Nanobody variants against a putative SnoaL-like enzyme

The target is a putative SnoaL-like aldol condensation-catalyzing enzyme from Streptomyces.

Target sequence: MSTPEQNRELVLTAFDTLFGKRDYEAAQEFWSEDYRQHSRHIPPGREGLFDLVRALPATLRYDNQLAVAEGDYVMLYGRYSGTGDAAAVVADVVHVENGRLTEHWDVWEDEASRAESASGLPMFGDHFPPDRAG

Starting nanobody (VHH), numbered sequentially along the chain: EVQLVESGGGLVQPGRSLTLSCAASGFTFSLYSMTWYRQAPGKQRELVAFISSDSIEYADSVKGRFTISRDNAKNSIYLQMNSLRPEDTALYYCAAMRVFMKSGWDVDHYWGQGTQVTVSS

Co-folded model of the target and the binder:
Amino acid sequence: MSTPEQNRELVLTAFDTLFGKRDYEAAQEFWSEDYRQHSRHIPPGREGLFDLVRALPATLRYDNQLAVAEGDYVMLYGRYSGTGDAAAVVADVVHVENGRLTEHWDVWEDEASRAESASGLPMFGDHFPPDRAG
Amino acid sequence: EVQLVESGGGLVQPGRSLTLSCAASGFTFSLYSMTWYRQAPGKQRELVAFISSDSIEYADSVKGRFTISRDNAKNSIYLQMNSLRPEDTALYYCAAMRVFMKSGWDVDHYWGQGTQVTVSS
């Protein structure tokens, strides 16, 4: 039985393995065979997730600002960039069981530029991205 | 309209070779990653080989025996299958994928209908 802190570290390591290193063989040790995802456009299962990542440019980057764990759930606040499209700020929720990622949800929003921000404060980190291509 | 048409399947004896082809139309072929999948009855679909502008990858079970290649001028991919085994028996599909980021992953994902490969003595 893993602690929330162990779950948090597991999920951060898994995300780096898949999105950072693109090491799909190693990533199979983190995502369970019965992994389920609720994301809008990811094809089903672990293989659907890996297929999607394979199809993304090699320049894809994930940056994490916050990761918190409660029980068997880990929530991440992060940013995907490097596809040639506008960056996205993403909240990911991951369920962990038996040392593996078993289920995932996410919510996405395009990262607001300074012109799009009502508050004058960035959605991620300390800096605004450039204006959206229109 | 988008079409992916597989061909080249058939019945072969173990140890023999086949070449599968997938001809694409209806999209800008060079912008898409291409994949060969296979599915045997009662089993889950599995990735066999993947090709993009950046990389080529193979399932462990076919490494050294299968080779994927791509011809952008002919809008086609190929799978050279050597040293075929009975466990390679499956319906083989090609698929094309391109991923965009628009408030989430936005995916163009197209599938062919498949071509049957049967390996038996």
């Amino acid at each position: 039985m893993s602690t929330p802190e162990q779950n948090r570290e597991l999920v951060l390591t898994a995300f780096d393995t898949l999105f950072g290193k693109r090491d799909y063989e190693a990533a199979q040790e983190f995502w369970s065979e019965d992994y389920r995802q609720h994301s809008r456009h990811i094809p089903p299962g672990r293989e659907g997730l890996f297929d999607l990542v394979r199809a993304l440019p090699a320049t894809l980057r994930y940056d994490n600002q916050l990761a918190v764990a409660e029980g068997d759930y880990v929530m991440l606040y992060g940013r995907y960039s490097g596809t040639g499209d506008a960056a996205a700020v993403v909240a990911d929720v991951v369920h962990v069981e038996n040392g593996r990622l078993t289920e995932h949800w996410d919510v996405w929003e395009d990262e607001a530029s300074r012109a799009e921000s009502a508050s004058g404060l960035p959605m991620f980190g300390d800096h605004f991205p450039p204006d959206r291509a229109g | 309209e988008v079409q992916l048409v597989e061909s080249g399947g058939g019945l072969v004896q173990p140890g023999r070779s086949l070449t599968l082809s997938c001809a694409a139309s209806g999209f800008t072929f060079s912008l898409y990653s291409m994949t060969w999948y296979r599915q045997a009855p009662g089993k889950q679909r599995e990735l066999v080989a993947f090709i993009s502008s950046d990389s080529i990858e193979y399932a462990d079970s076919v490494k050294g025996r299968f080779t994927i290649s791509r011809d952008n001028a002919k809008n086609s991919i190929y799978l050279q299958m050597n040293s075929l085994r009975p466990e390679d028996t499956a319906l083989y599909y090609c698929a094309a994928m391109r991923v965009f980021m628009k408030s989430g992953w936005d995916v163009d994902h197209y599938w062919g209908q498949g071509t049957q490969v049967t390996v038996s003595s």

Every binding verdict here rests on predicted structures, so structures and outcomes alike are computed rather than measured.

1. If the starting nanobody, as the working design, acquires E57->D + V99->A, which way does binding move?

Result: Downward, by prediction. In the working design, E57 in CDR2 lies against target Y24 and forms a salt bridge with target R54, while V99 in CDR3 meets target L52 and L56. Shorter side chains may fall short of these partners, but the candidate has no reliable modelled position, and neither edit can be blamed alone.

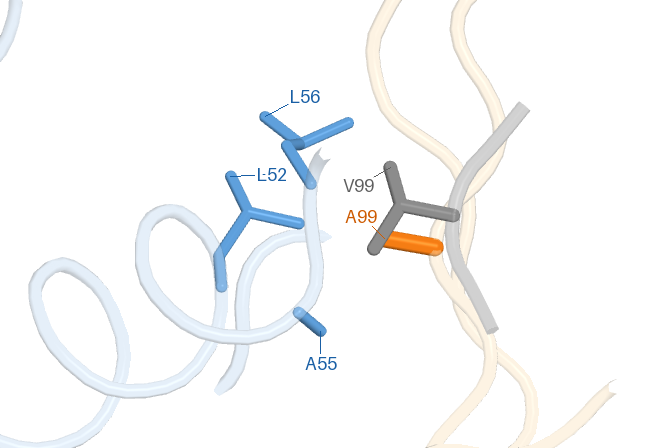
V99->A beside target L52, A55 and L56, with the old side chain gray, the new one orange and target residues blue. In every panel, a dashed line is a polar contact in that particular model; only those that persist from model to model count as bonds in the text.

2. Does S103->L compromise binding relative to the working design?

Result: Yes, predicted binding suffers severely. S103 in CDR3 hydrogen-bonds to target D110 through both backbone and side chain. Leucine removes the hydroxyl and puts hydrophobic bulk beside a charged group. Either change could matter, and the candidate's own contacts are uncertain.

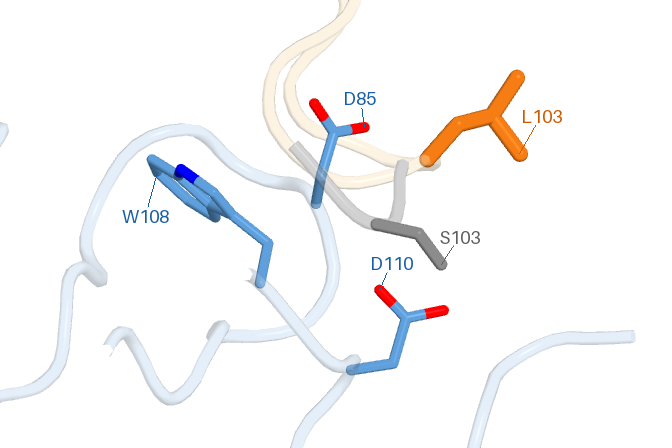
S103->L, overlaid on the working design's pose, with target D85, W108 and D110.

3. Might G104->V make the nanobody a weaker binder?

Result: Yes, it is predicted to be much weaker. G104 in CDR3 only grazes target W108, yet with valine there the complex cannot be modelled with confidence. The loop may need glycine's small size or its unusual backbone freedom.

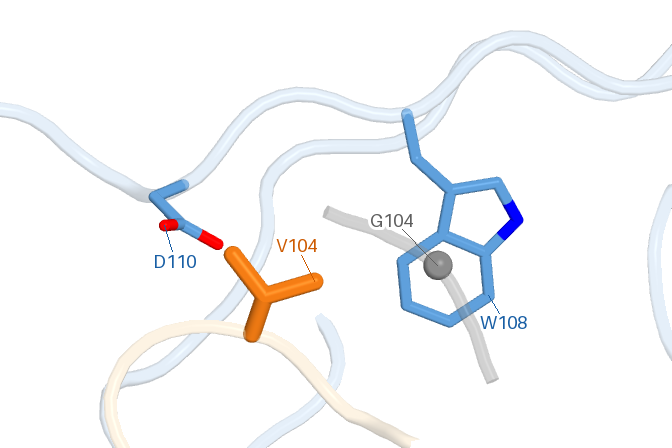
G104->V, overlaid on the working design's pose, with target W108 and D110.

4. True or false: the F50->L candidate would outperform the working design.

Result: False, it is expected to underperform badly. F50 in CDR2 rests against target R54 and A55, whereas the candidate finds no dependable placement. A flat aromatic ring can lie along an arginine, an interaction that leucine probably reproduces poorly.

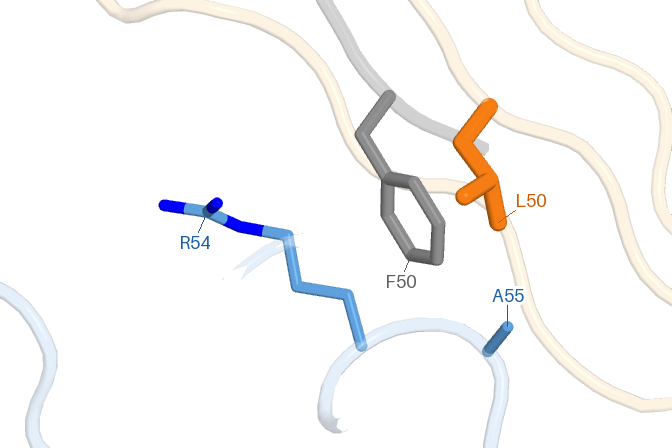
F50->L with target R54 and A55.

5. Suppose the working design takes on E57->L + G104->E. Where does binding go?

Result: Sharply downward in the prediction, with no trustworthy arrangement of the complex. Leucine cannot keep E57's salt bridge to target R54, and glutamate adds bulk and charge near target W108. The effects are not separable, though both candidates that replace binder G104 fare very poorly.

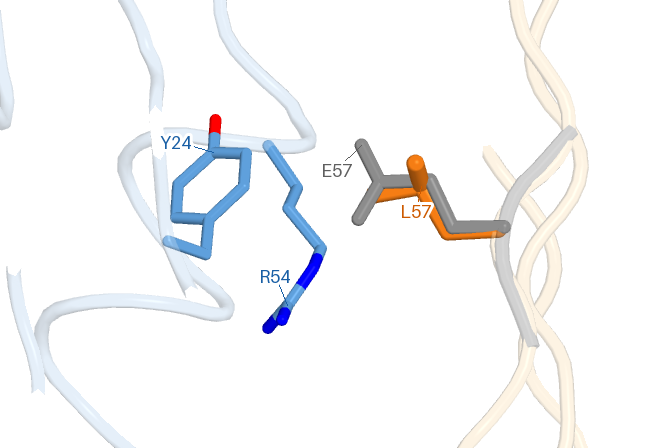
E57->L, overlaid on the working design's pose, with target Y24 and R54.

6. Is binding compromised by D54->G?

Result: Yes, computed binding declines. D54 in CDR2 touches target A58 and hydrogen-bonds to its backbone. Glycine has no side chain to offer and may also loosen the loop, although the candidate's placement is too uncertain to confirm this.

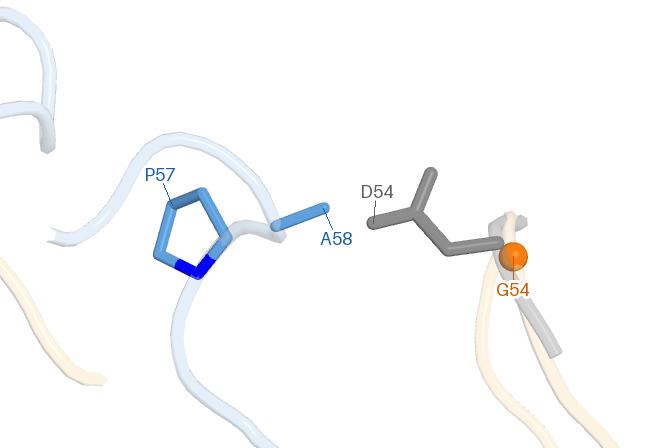
D54->G with target P57 and A58.

7. Would S103->G leave the nanobody a weaker binder?

Result: Not weaker; it is predicted to be stronger, in fact. Serine's hydrogen bonds to target D110 give way to light contact with target W108 and D110, so the contacts do not explain the gain. Together with the leucine outcome, this suggests that small size or flexibility matters more here than the hydroxyl. The working design now carries G103.

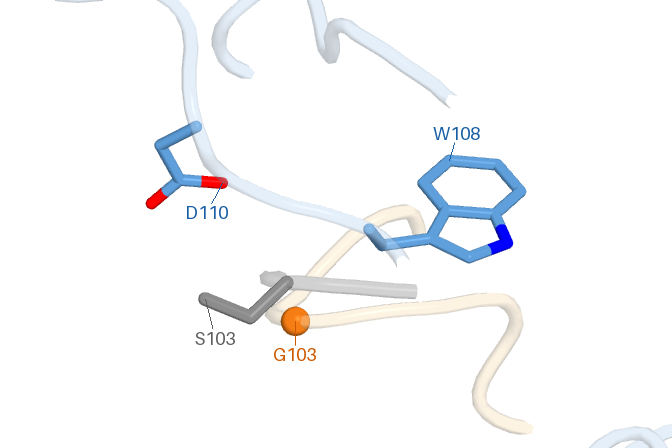
S103->G with target W108 and D110.

8. True or false: adding D106->Q would improve on the working design.

Result: True, modelled binding improves. D106 in CDR3 hardly reaches target H41, whereas glutamine settles against it, perhaps because it is longer and uncharged. Binder V99 also gains contact with target A55, and the backbone of binder G103 hydrogen-bonds to target D110. Q106 is carried forward with G103.

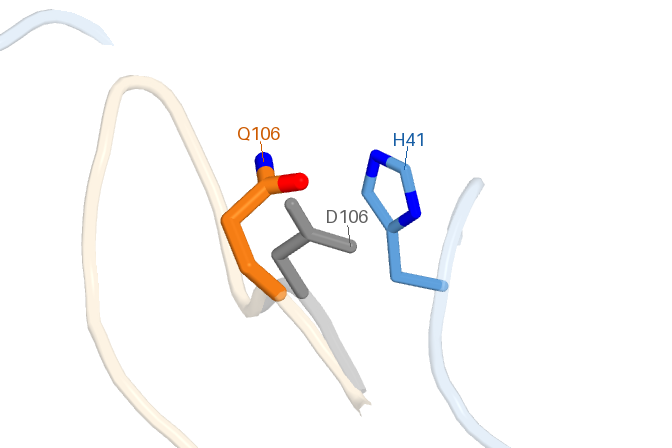
D106->Q with target H41.

9. If the working design acquires V99->L, in which direction does binding move?

Result: Steeply downward, according to the prediction. Binder V99 sits against a hydrophobic patch of target L52, A55 and L56. Leucine is also hydrophobic but yields no convincing complex, which suggests that the site is selective about length and branching.

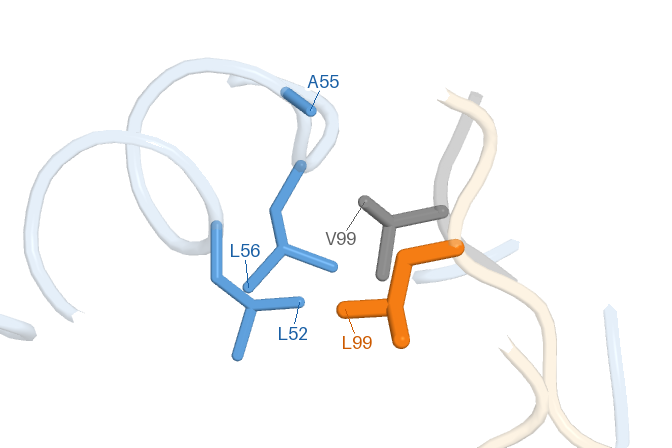
V99->L with target L52, A55 and L56.

10. Does D54->M compromise binding compared with the working design?

Result: Yes, it lowers predicted binding. Methionine still touches target A58 but loses the hydrogen bond to its backbone, and binder Q106 loses its packing against target H41. Since glycine also does worse here, aspartate's hydrogen bond probably supplies something that contact alone cannot.

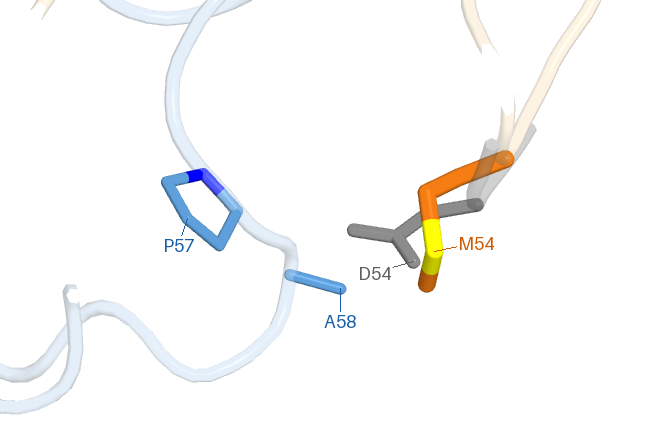
D54->M with target P57 and A58.

11. Might F50->Y + M101->L make this a weaker binder?

Result: Yes, a far weaker one is expected, and its position on the target is unresolved. Tyrosine adds a hydroxyl to the ring that meets target R54. Leucine puts a branched chain in place of CDR3's flexible M101, which fits among target Y80, T83, D85 and W108. Either edit could spoil the fit.

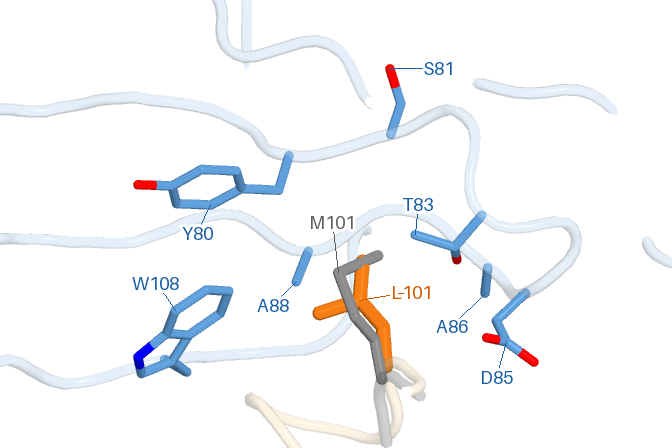
M101->L with target residues including Y80, T83, D85 and W108.

12. True or false: the V99->E + M101->W candidate would bind better than the working design.

Result: False, it is predicted to fall far behind. Glutamate brings a charge to the hydrophobic patch around target L52 and L56, and tryptophan brings a large rigid ring to methionine's place by target Y80 and W108. Both are plausible causes, but there is no reliable structure to consult.

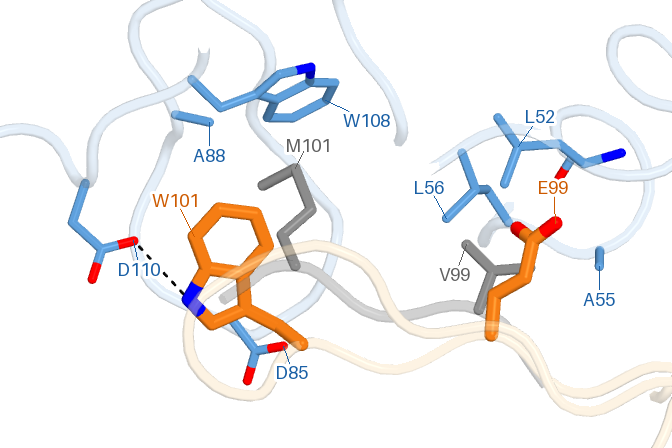
V99->E + M101->W with target residues including L52, A55, L56, D85 and W108.

13. Suppose F50->V enters the working design. Which way does binding shift?

Result: Downward, as modelled. Phenylalanine lies against target R54, while valine only brushes it, and binder V99 loses contact with target A55. As with leucine, the likely cost is the missing aromatic face.

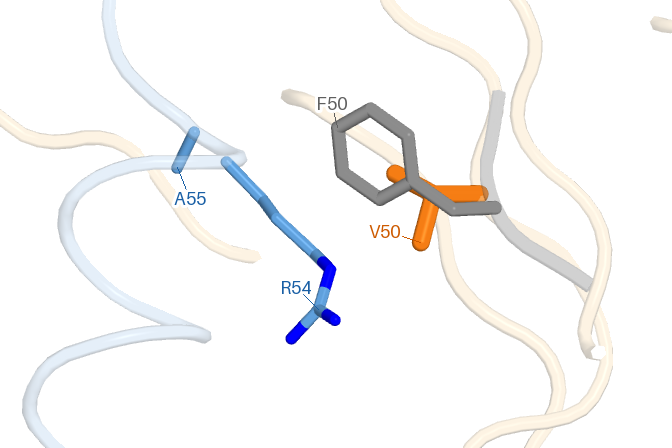
F50->V with target R54 and A55.

14. Does S33->T + E57->L compromise binding?

Result: Yes, computed binding falls. Position 33 in CDR1 keeps its contact with target A55, and leucine still meets target Y24, but the salt bridge to target R54 is gone. Elsewhere, binder M97 gains target L52, while binder D54 loses packing against target A58, as do binder Q106 and V107 against target H41. The missing salt bridge is a reasonable suspect, though no candidate isolates it.

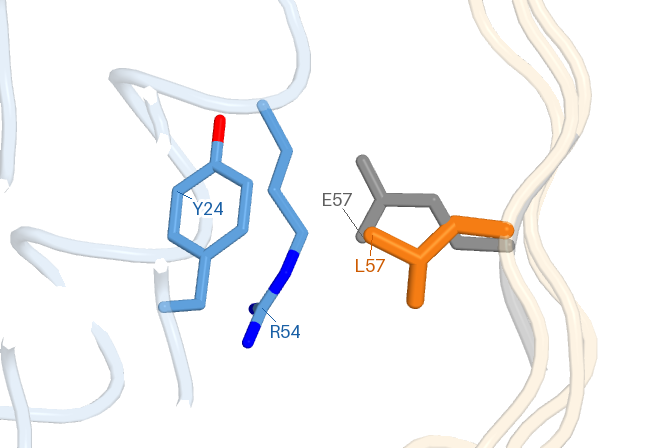
E57->L with target Y24 and R54.

15. Would the nanobody bind more weakly with M101->F?

Result: Yes, far more weakly, by prediction. Methionine contacts target Y80, T83, D85 and W108, and its backbone hydrogen-bonds to D85; phenylalanine rests only on target A86. Binder D54 also loses target A58, and binder V99 loses target A55. New contacts by binder M97 and W105 apparently do not compensate. The rigid ring probably cannot enter the space that methionine occupies.

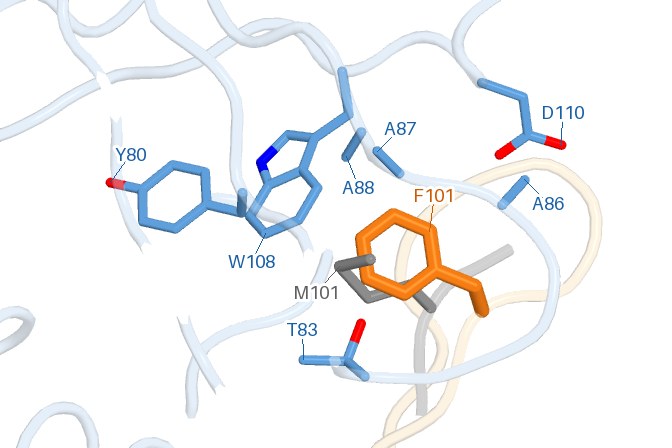
M101->F with target residues including Y80, T83, A86 and W108.

16. True or false: the V99->K candidate would outperform the working design.

Result: False, it is expected to do much worse, and no credible bound arrangement emerges. Lysine is long and charged, a poor match for valine's partners, target L52, A55 and L56. Every candidate that replaces binder V99 loses ground, consistent with a snug hydrophobic site.

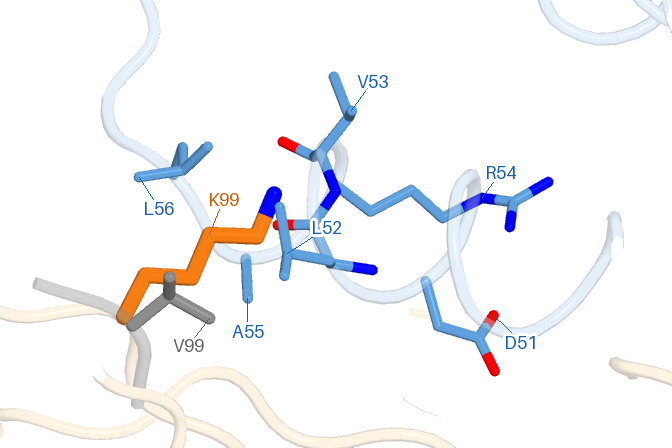
V99->K, overlaid on the working design's pose, with target D51 through L56.

17. If the working design acquires K102->D, where does binding go?

Result: A long way down in the prediction. K102 in CDR3 only skims target D110, and aspartate has no stable partner. Binder M101 trades target Y80 for A88, binder W105 loses target I42 while gaining a backbone hydrogen bond to target H41, and binder V99 loses target A55. Reversing the charge near acidic D110 may cause repulsion that shifts the loop.

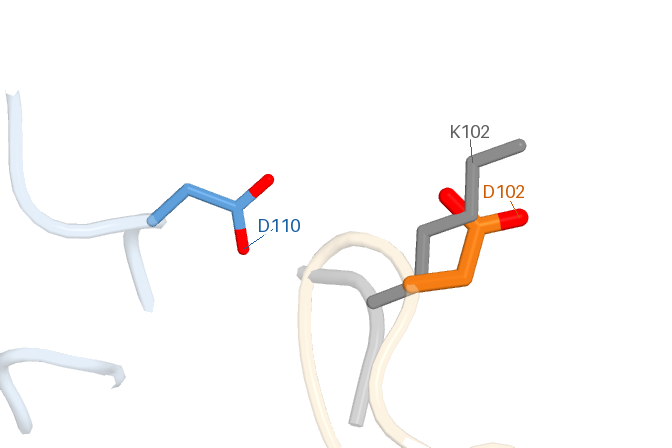
K102->D with target D110.

18. Does F100->R + H109->R compromise binding relative to the working design?

Result: No, it is a large predicted improvement. In CDR3, H109 scarcely reaches target P43, whereas R109 lies against target D51 and forms a salt bridge with it. Position 100 only grazes target D85 before and after. Binder R45 gains a salt bridge to target E47, binder M97 meets target L52, and the backbone of binder W105 hydrogen-bonds to target H41, although binder Q106 and V107 lose their packing there. The contacts point toward R109, but neither edit is tested alone. Both are kept.

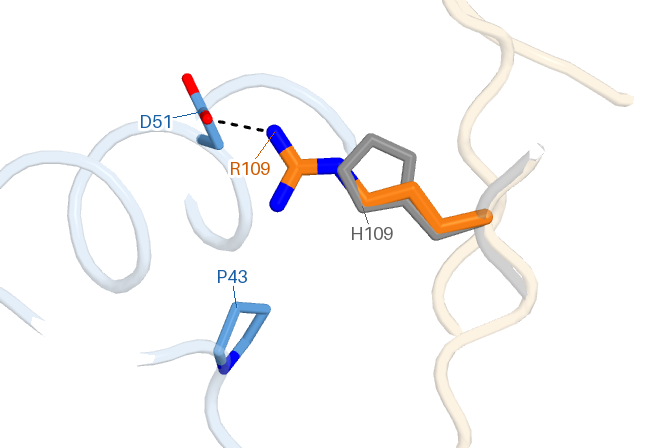
H109->R with target P43 and D51.

The best design overall is candidate 18, which carries F100->R + S103->G + D106->Q + H109->R. It is predicted to bind far better than the start, and its interface is modelled with confidence.

Final sequence: EVQLVESGGGLVQPGRSLTLSCAASGFTFSLYSMTWYRQAPGKQRELVAFISSDSIEYADSVKGRFTISRDNAKNSIYLQMNSLRPEDTALYYCAAMRVRMKGGWQVDRYWGQGTQVTVSS

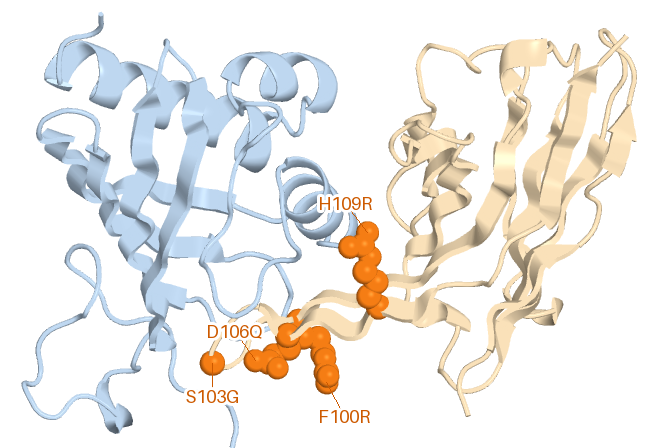
The whole final complex, with the target pale blue, the binder pale orange and side chains that differ from the start as orange spheres.

The predictions favor a closely fitted hydrophobic center in the binder's CDR3. Compact V99 suits target L52, A55 and L56, and flexible M101 fits among target Y80, T83 and W108. Binder M97 and W105 share this surface, though neither is varied. Nearby, the favored residues are glycine at binder positions 103 and 104, lysine over aspartate at 102, and glutamine over aspartate at 106.

Around that center, the predictions favor complementary partners: the binder's aromatic F50 and acidic E57 at target R54, its D54 hydrogen-bonding to the backbone of target A58, and its R109 at target D51. The evidence for E57, and for R109 with R100, comes only from paired edits. Framework Y37 and R45 add polar links to target D51 and E47, respectively.

In the binder, the predictions argue against charge or extra length at 99, a bulky ring at 101, negative charge at 102, bulk at 103 or 104, an aliphatic replacement at 50, and loss of the hydrogen bond at 54.